Interviewer: The target is a DinB family protein from a Flavobacteriales bacterium, possibly just one domain of it: MQPLVAYNVSVLEKIDQVLLQLSDEEMARPSDLLFGSSVGQHFRHILEFYECLLAHVREGSFSYDRRQRNLLIETEVTAARASAVRSISLLNELREDKVLAMESELPDTPDMSSQMTTLKRELAYLADHGVHHLAMIRIALEQELKHVSFPDHLGVAASTRNFRQR

The starting design is an 83-residue minibinder: LTPEQKVEAYLQILEVLANAESLMEDDIEIFIKAFAQAVEEAKKLPPEAKRDAIRQLAGYEEFLRENGGPDAEDALEAFRELQ

Computed backbone of the complex, before any changes:
């Protein structure tokens, strides 16, 4: 449990380190390499998944498909940083694994599917999800905003990094 | 950005997504867009660079076909025409 919490905290800390270097305009600027999306939209996507899971741990049921959206996160650096800090705080409060019900939308029906998962499984998922979105943010920023410096291993999964070092 | 720089960046995006442990529907959409745009930018390259881009894009063709569903059909057709 604790190593996986630490890994997710490190992902959010790397997000925060990049956010500190951006203006609101740079956050919201459309990127050709992101197909018209902004880096802020990618940051919001990562951050809202964390908010969704962590807000519902006690309740025991959640849905990424019905996650609450806060558009300020994609355009205001302070809003995105507040979200990252809040999720780091909640992650550091986790102690034990837990069974959760994940609800998902189905095509062509208003009905939801429900499946069992665990908090550990979802934290592994969010770390991988955050890592590959951070990698895409890095690719775009390296070409489009030369002043931004990146933490080591940003956008590289721990399993990939360990393999490459073998 | 030049067409060469765009192709290089899109190939990096394809590599990131092809190596992810799991992908969401939004991630697949990004993969399709990156592949399609890499094909379009590759058309603008001189012959040696174009052949190299085609070789690298061919490495993602199976992933696109297996994961992209019907939404990948236009991108796969555009790649076939580039060759």
């Amino acid at each position: 449990m604790q190593p996986l919490v630490a890994y997710n905290v490190s992902v959010l800390e790397k997000i925060d380190q990049v956010l500190l270097q951006l203006s609101d305009e740079e956050m919201a600027r459309p990127s050709d390499l992101l197909f018209g999306s902004s880096v802020g939209q990618h940051f919001r996507h990562i951050l809202e998944f964390y908010e969704c899971l962590l807000a519902h741990v006690r309740e025991g049921s959640f849905s990424y498909d019905r996650r609450q959206r806060n558009l300020l996160i994609e355009t205001e650096v302070t809003a995105a940083r507040a979200s990252a800090v809040r999720s780091i705080s909640l992650l550091n409060e986790l102690r034990e694994d837990k069974v959760l019900a994940m609800e998902s939308e189905l095509p062509d029906t208003p009905d939801m599917s429900s499946q069992m998962t665990t908090l550990k499984r979802e934290l592994a998922y969010l770390a991988d999800h955050g890592v590959h979105h951070l990698a895409m943010i890095r690719i775009a920023l390296e070409q489009e905003l030369k002043h931004v410096s990146f933490p080591d291993h940003l956008g590289v999964a721990a399993s990939t990094r360990n393999f490459r070092q073998r | 950005l030049t067409p060469e720089q765009k192709v290089e960046a899109y190939l990096q995006i394809l590599e990131v997504l092809a190596n992810a442990e799991s992908l969401m529907e939004d991630d697949i959409e990004i993969f399709i867009k990156a592949f399609a745009q890499a094909v379009e930018e590759a058309k603008k390259l001189p012959p040696e660079a174009k052949r190299d881009a085609i070789r690298q894009l061919a490495g993602y063709e199976e992933f696109l076909r297996e994961n992209g569903g019907p939404d990948a059909e236009d991108a796969l057709e555009a790649f076939r025409e580039l060759q």

Where do they meet?

Designer: The binder's first two helices and their connecting loop cover a helical face of the target that includes His132, His133, Met136 and Ile139, plus a target loop bearing Leu33 and Phe35. Every structure and binding effect described here is a computational prediction, not a measurement. Each variant is compared with the baseline, the best design so far.

Interviewer: What does Y10A+D26F do?

Designer: The predicted effect is positive, so this becomes the baseline. In the binder's first helix, Tyr10 touches target Leu33 and Phe35, while Ala10 keeps only Phe35, which binder Ile13 now also reaches. In the second helix, Asp26 grazes target His45, whereas Phe26 lies against His42, His45 and His133. Neither edit can take the credit alone.

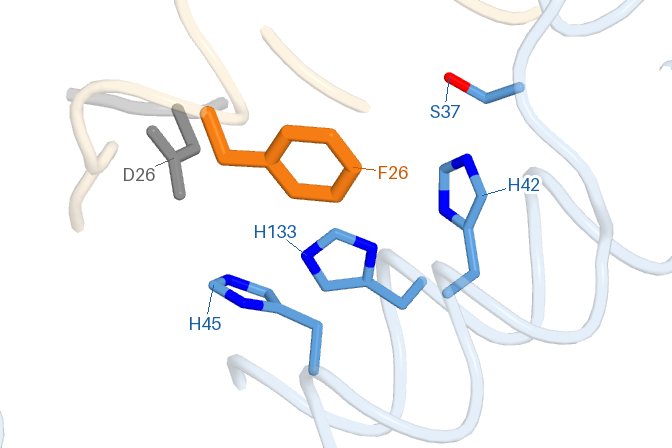
D26F beside target His42, His45 and His133, with the old side chain gray, the new one orange and target residues blue. Here and below, any dashes link polar atoms that lie close in one sampled model; the text follows the consensus of the predictions, so the two can differ.

Interviewer: And L17V, in the first helix?

Designer: The modelled interaction gets weaker, and the baseline stays. Leu17 rests on target Met136, which the shorter valine hardly reaches. Binder Val16 picks up Met136, apparently without compensating.

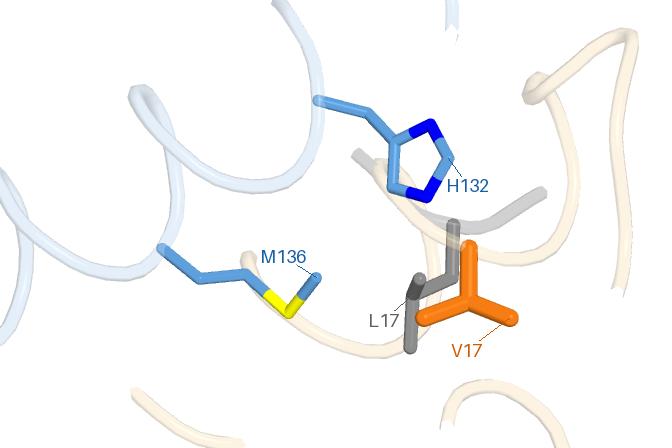
L17V with target His132 and Met136.

Interviewer: What about L1P, at the binder's tip?

Designer: It is a better predicted binder, and Pro1 is carried forward. Both residues touch target Leu33, but binder Gln5 now hydrogen-bonds to target Gln143. Proline's rigidity may help settle the start of the helix.

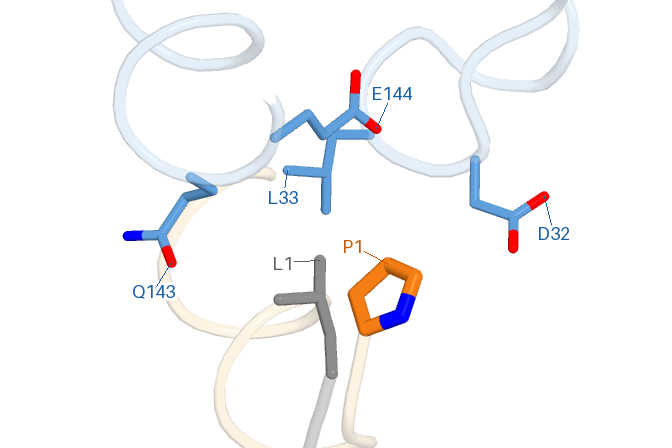
L1P with target Asp32, Leu33, Gln143 and Glu144.

Interviewer: How does K33N fare, in the second helix?

Designer: The predicted effect is negative, so Lys33 stays. Both side chains touch target Phe35, leaving the loss unexplained by contacts. Lysine's longer carbon chain may cover the ring better, and it suits helices more than asparagine does.

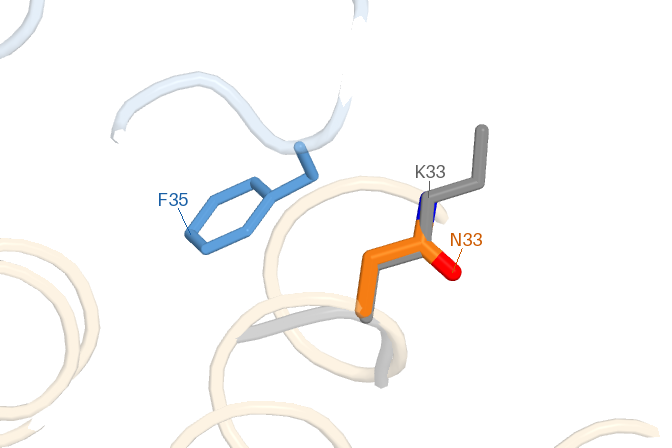
K33N with target Phe35.

Interviewer: What happens with P1M?

Designer: The modelled interaction gets much weaker, and proline stays. Methionine still touches target Leu33, but binder Gln5 and Gln37 lose their hydrogen bonds to target Gln143 and the Asp32 backbone, and binder Ile30 leaves target Met136. Proline beats both flexible side chains here, which suggests that rigidity helps.

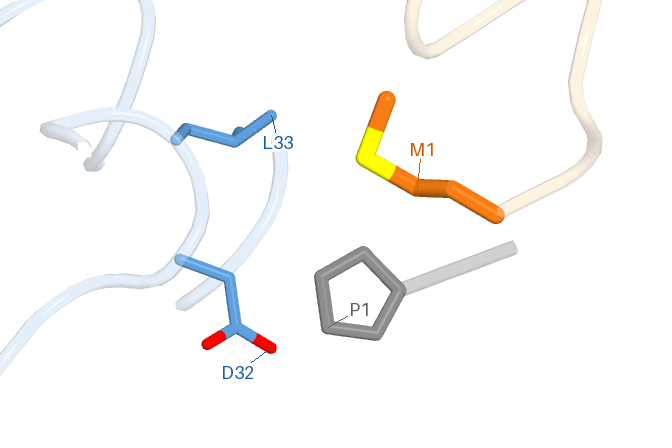
P1M with target Asp32 and Leu33.

Interviewer: And I13E, in the first helix?

Designer: That is a far poorer predicted binder, and it is dropped. Ile13 sits among target Phe35, Met136 and Ile139. Glutamate touches the same residues, but burying a charge among nonpolar groups probably costs it water without supplying a partner.

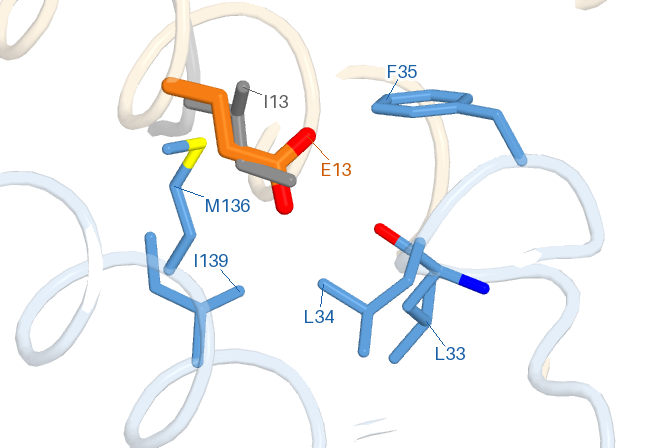
I13E with target Phe35, Met136 and Ile139.

Interviewer: What about its neighbor, with Q12R?

Designer: The predicted effect is about neutral, so Gln12 remains. Arginine keeps glutamine's contact with target Ile139 and adds a salt bridge to Glu142. Competition from water may leave that bridge worth little.

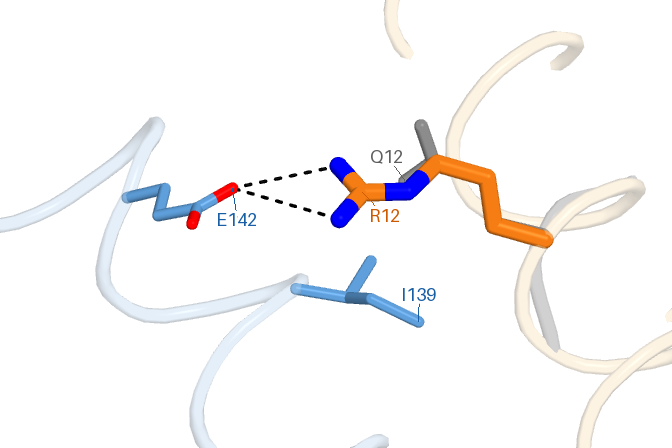
Q12R with target Ile139 and Glu142.

Interviewer: What comes of D27K+I30T, both in the second helix?

Designer: The modelled interaction weakens, and neither is kept. In the baseline, Asp27 hydrogen-bonds to target His132 and His133, while Lys27 finds no stable partner. Ile30 spans target Phe35 and Met136, but the smaller, more polar threonine keeps only Phe35. Either loss could be responsible.

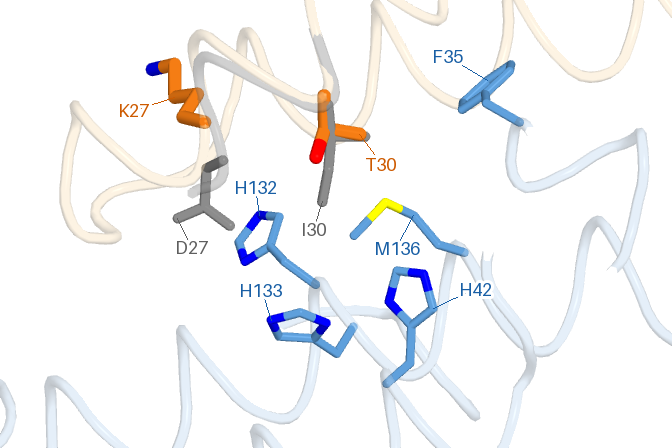
D27K+I30T with target Phe35, His132, His133 and Met136.

Interviewer: And Q37D, further along that helix?

Designer: The predicted effect is strongly negative, so Gln37 stays. Glutamine touches target Phe35 and hydrogen-bonds to the Asp32 backbone. Aspartate keeps only Phe35: it is shorter, cannot donate a hydrogen bond and may be repelled by Asp32. The binder's first helix also loses some contact with target Leu33, Ile139 and Gln143.

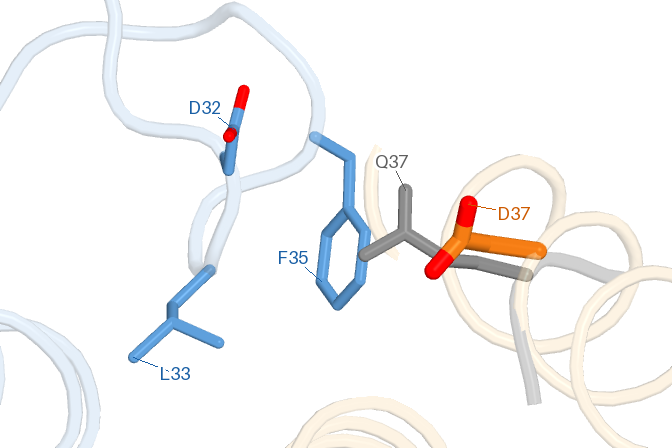
Q37D with target Asp32, Leu33 and Phe35.

Interviewer: How about V16K, in the first helix?

Designer: It makes a much poorer predicted binder and is set aside. Val16 nestles against target His132 and Ala135. Lysine keeps Ala135 and forms a backbone hydrogen bond with His132, but binder Ile13 loses target Ile139. A long, charged side chain seems to disturb the nonpolar packing.

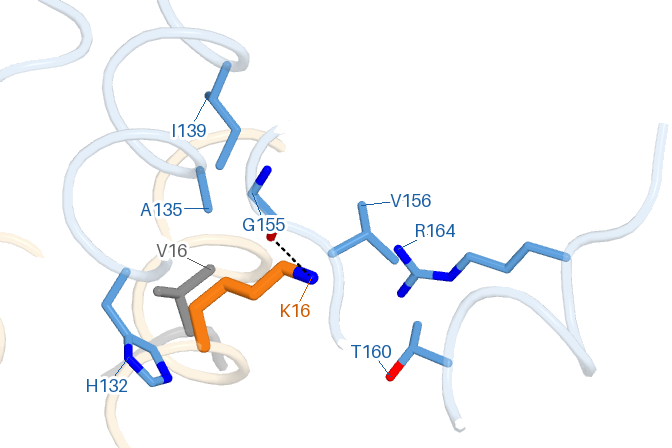
V16K with target His132, Ala135 and Ile139.

Interviewer: And A10K?

Designer: The modelled interaction is far weaker, and Ala10 stays. Alanine touches target Phe35, but with lysine the binder cannot be placed reliably, so its contacts are unknown. Tyrosine is accommodated in the starting design, so charge may matter more than size.

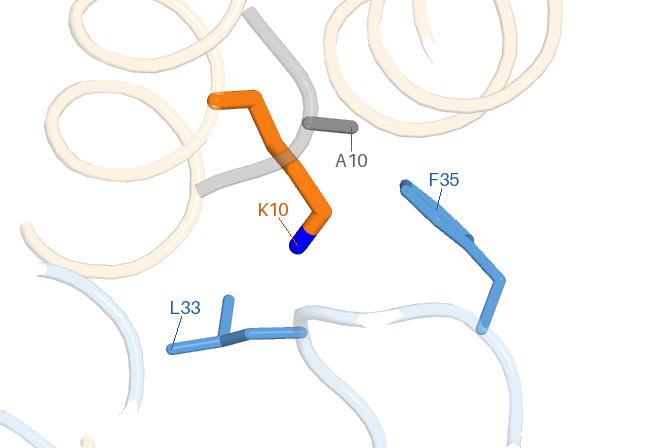
A10K with target Leu33 and Phe35.

Interviewer: What does V16I do?

Designer: Predicted binding is essentially unchanged, so valine remains. Isoleucine keeps target His132 and Ala135 and adds Met136, while binder Ile13, Ala20 and Met24 lose target Ile139, His132 and Tyr125 respectively. Gains and losses seem to cancel.

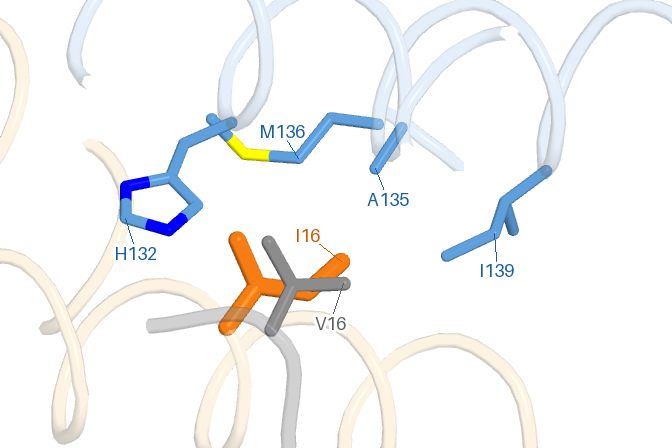
V16I with target His132, Ala135, Met136 and Ile139.

Interviewer: And L17F?

Designer: The predicted effect is very negative, and leucine stays. Phenylalanine adds target His132 to the Met136 contact, but binder Ala10 leaves target Phe35, and binder Glu21 loses its backbone hydrogen bond with target Asp128. With valine seemingly too short, the ring looks too bulky.

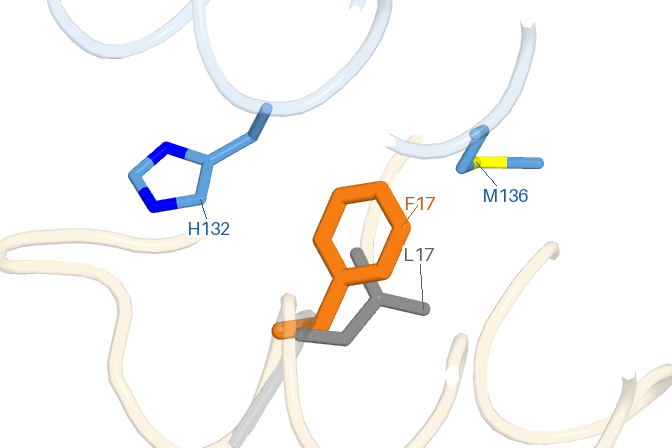
L17F with target His132 and Met136.

Interviewer: What about A20R, in the connecting loop?

Designer: It is a poorer predicted binder, so it is not kept. Ala20 touches target His132. Arginine adds a salt bridge to Asp128 and a hydrogen bond to His129, but binder Glu21 loses its backbone bond with Asp128, and binder Met24 leaves target Tyr125. The new bonds may come at the expense of the loop's fit.

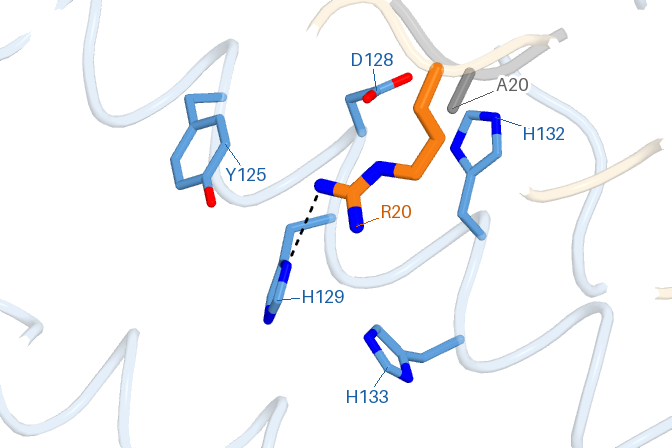
A20R with target Tyr125, Asp128, His129 and His132.

Interviewer: How does F26S turn out?

Designer: The modelled interaction gets stronger, giving a new baseline. Phe26 lies against target His45 and His133, while serine only brushes His45, so contacts do not explain the gain. A small polar residue may suit these histidines better. It also suggests that the earlier gain owes more to Y10A, though that edit is never isolated.

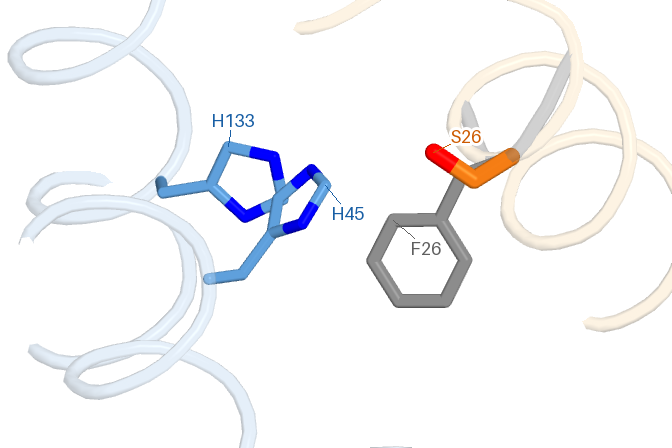
F26S with target His45 and His133.

Interviewer: And V16L+E21Y?

Designer: The predicted effect is negative, and both are dropped. Leu16 keeps target Ala135 but loses His132, while binder Ile13, Leu17 and Ala20 also lose contacts. In the loop, Tyr21 preserves Glu21's backbone bond and packing with target Asp128 while removing a like-charge pairing. Poorer packing around Leu16 is a plausible cause, but the edits cannot be separated.

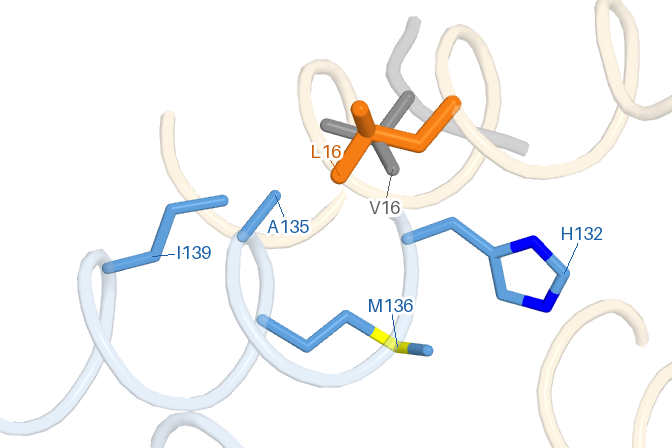
V16L with target His132, Ala135, Met136 and Ile139.

Interviewer: What about A20M?

Designer: The modelled interaction holds about steady, so Ala20 stays. Methionine keeps target His132 and adds His129. Its tolerance suggests that length alone is not arginine's problem here.

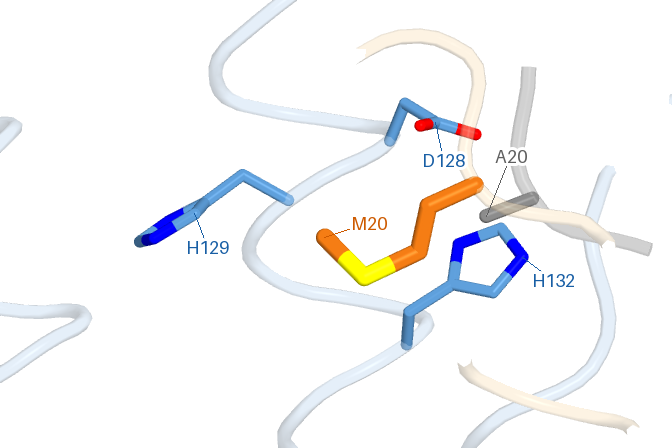
A20M with target Asp128, His129 and His132.

Interviewer: Which design is best overall?

Designer: The one carrying L1P+Y10A+D26S, a far better predicted binder than the start, with a confidently modelled interface: PTPEQKVEAALQILEVLANAESLMESDIEIFIKAFAQAVEEAKKLPPEAKRDAIRQLAGYEEFLRENGGPDAEDALEAFRELQ

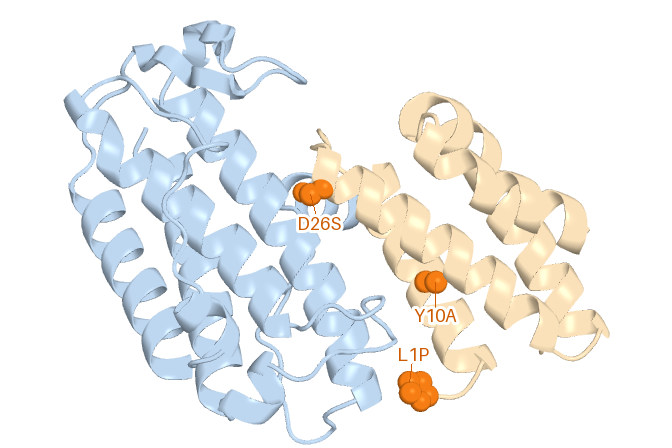
The final complex, with the target pale blue, the binder pale orange and side chains that differ from the start as orange spheres.

Interviewer: So what does this target want from a binder?

Designer: The predictions favor well-fitted nonpolar side chains over target Phe35, His132, Ala135, Met136 and Ile139. On the binder, that means Ile13, Leu17, valine or isoleucine at 16, and probably Ala10 and Ile30. Around them, the predictions favor Pro1 by target Leu33, Lys33 on Phe35, Gln37 bonding to the Asp32 backbone, Ser26 near His45 and, less certainly, Asp27 bonding to His133.

They disfavor the charged residues tried at binder positions 10, 13, 16 and 37, a shorter or bulkier side chain at 17, and methionine at 1. Extra salt bridges from 12 or 20 bring no predicted gain, so preserving the existing fit appears to matter more than adding contacts.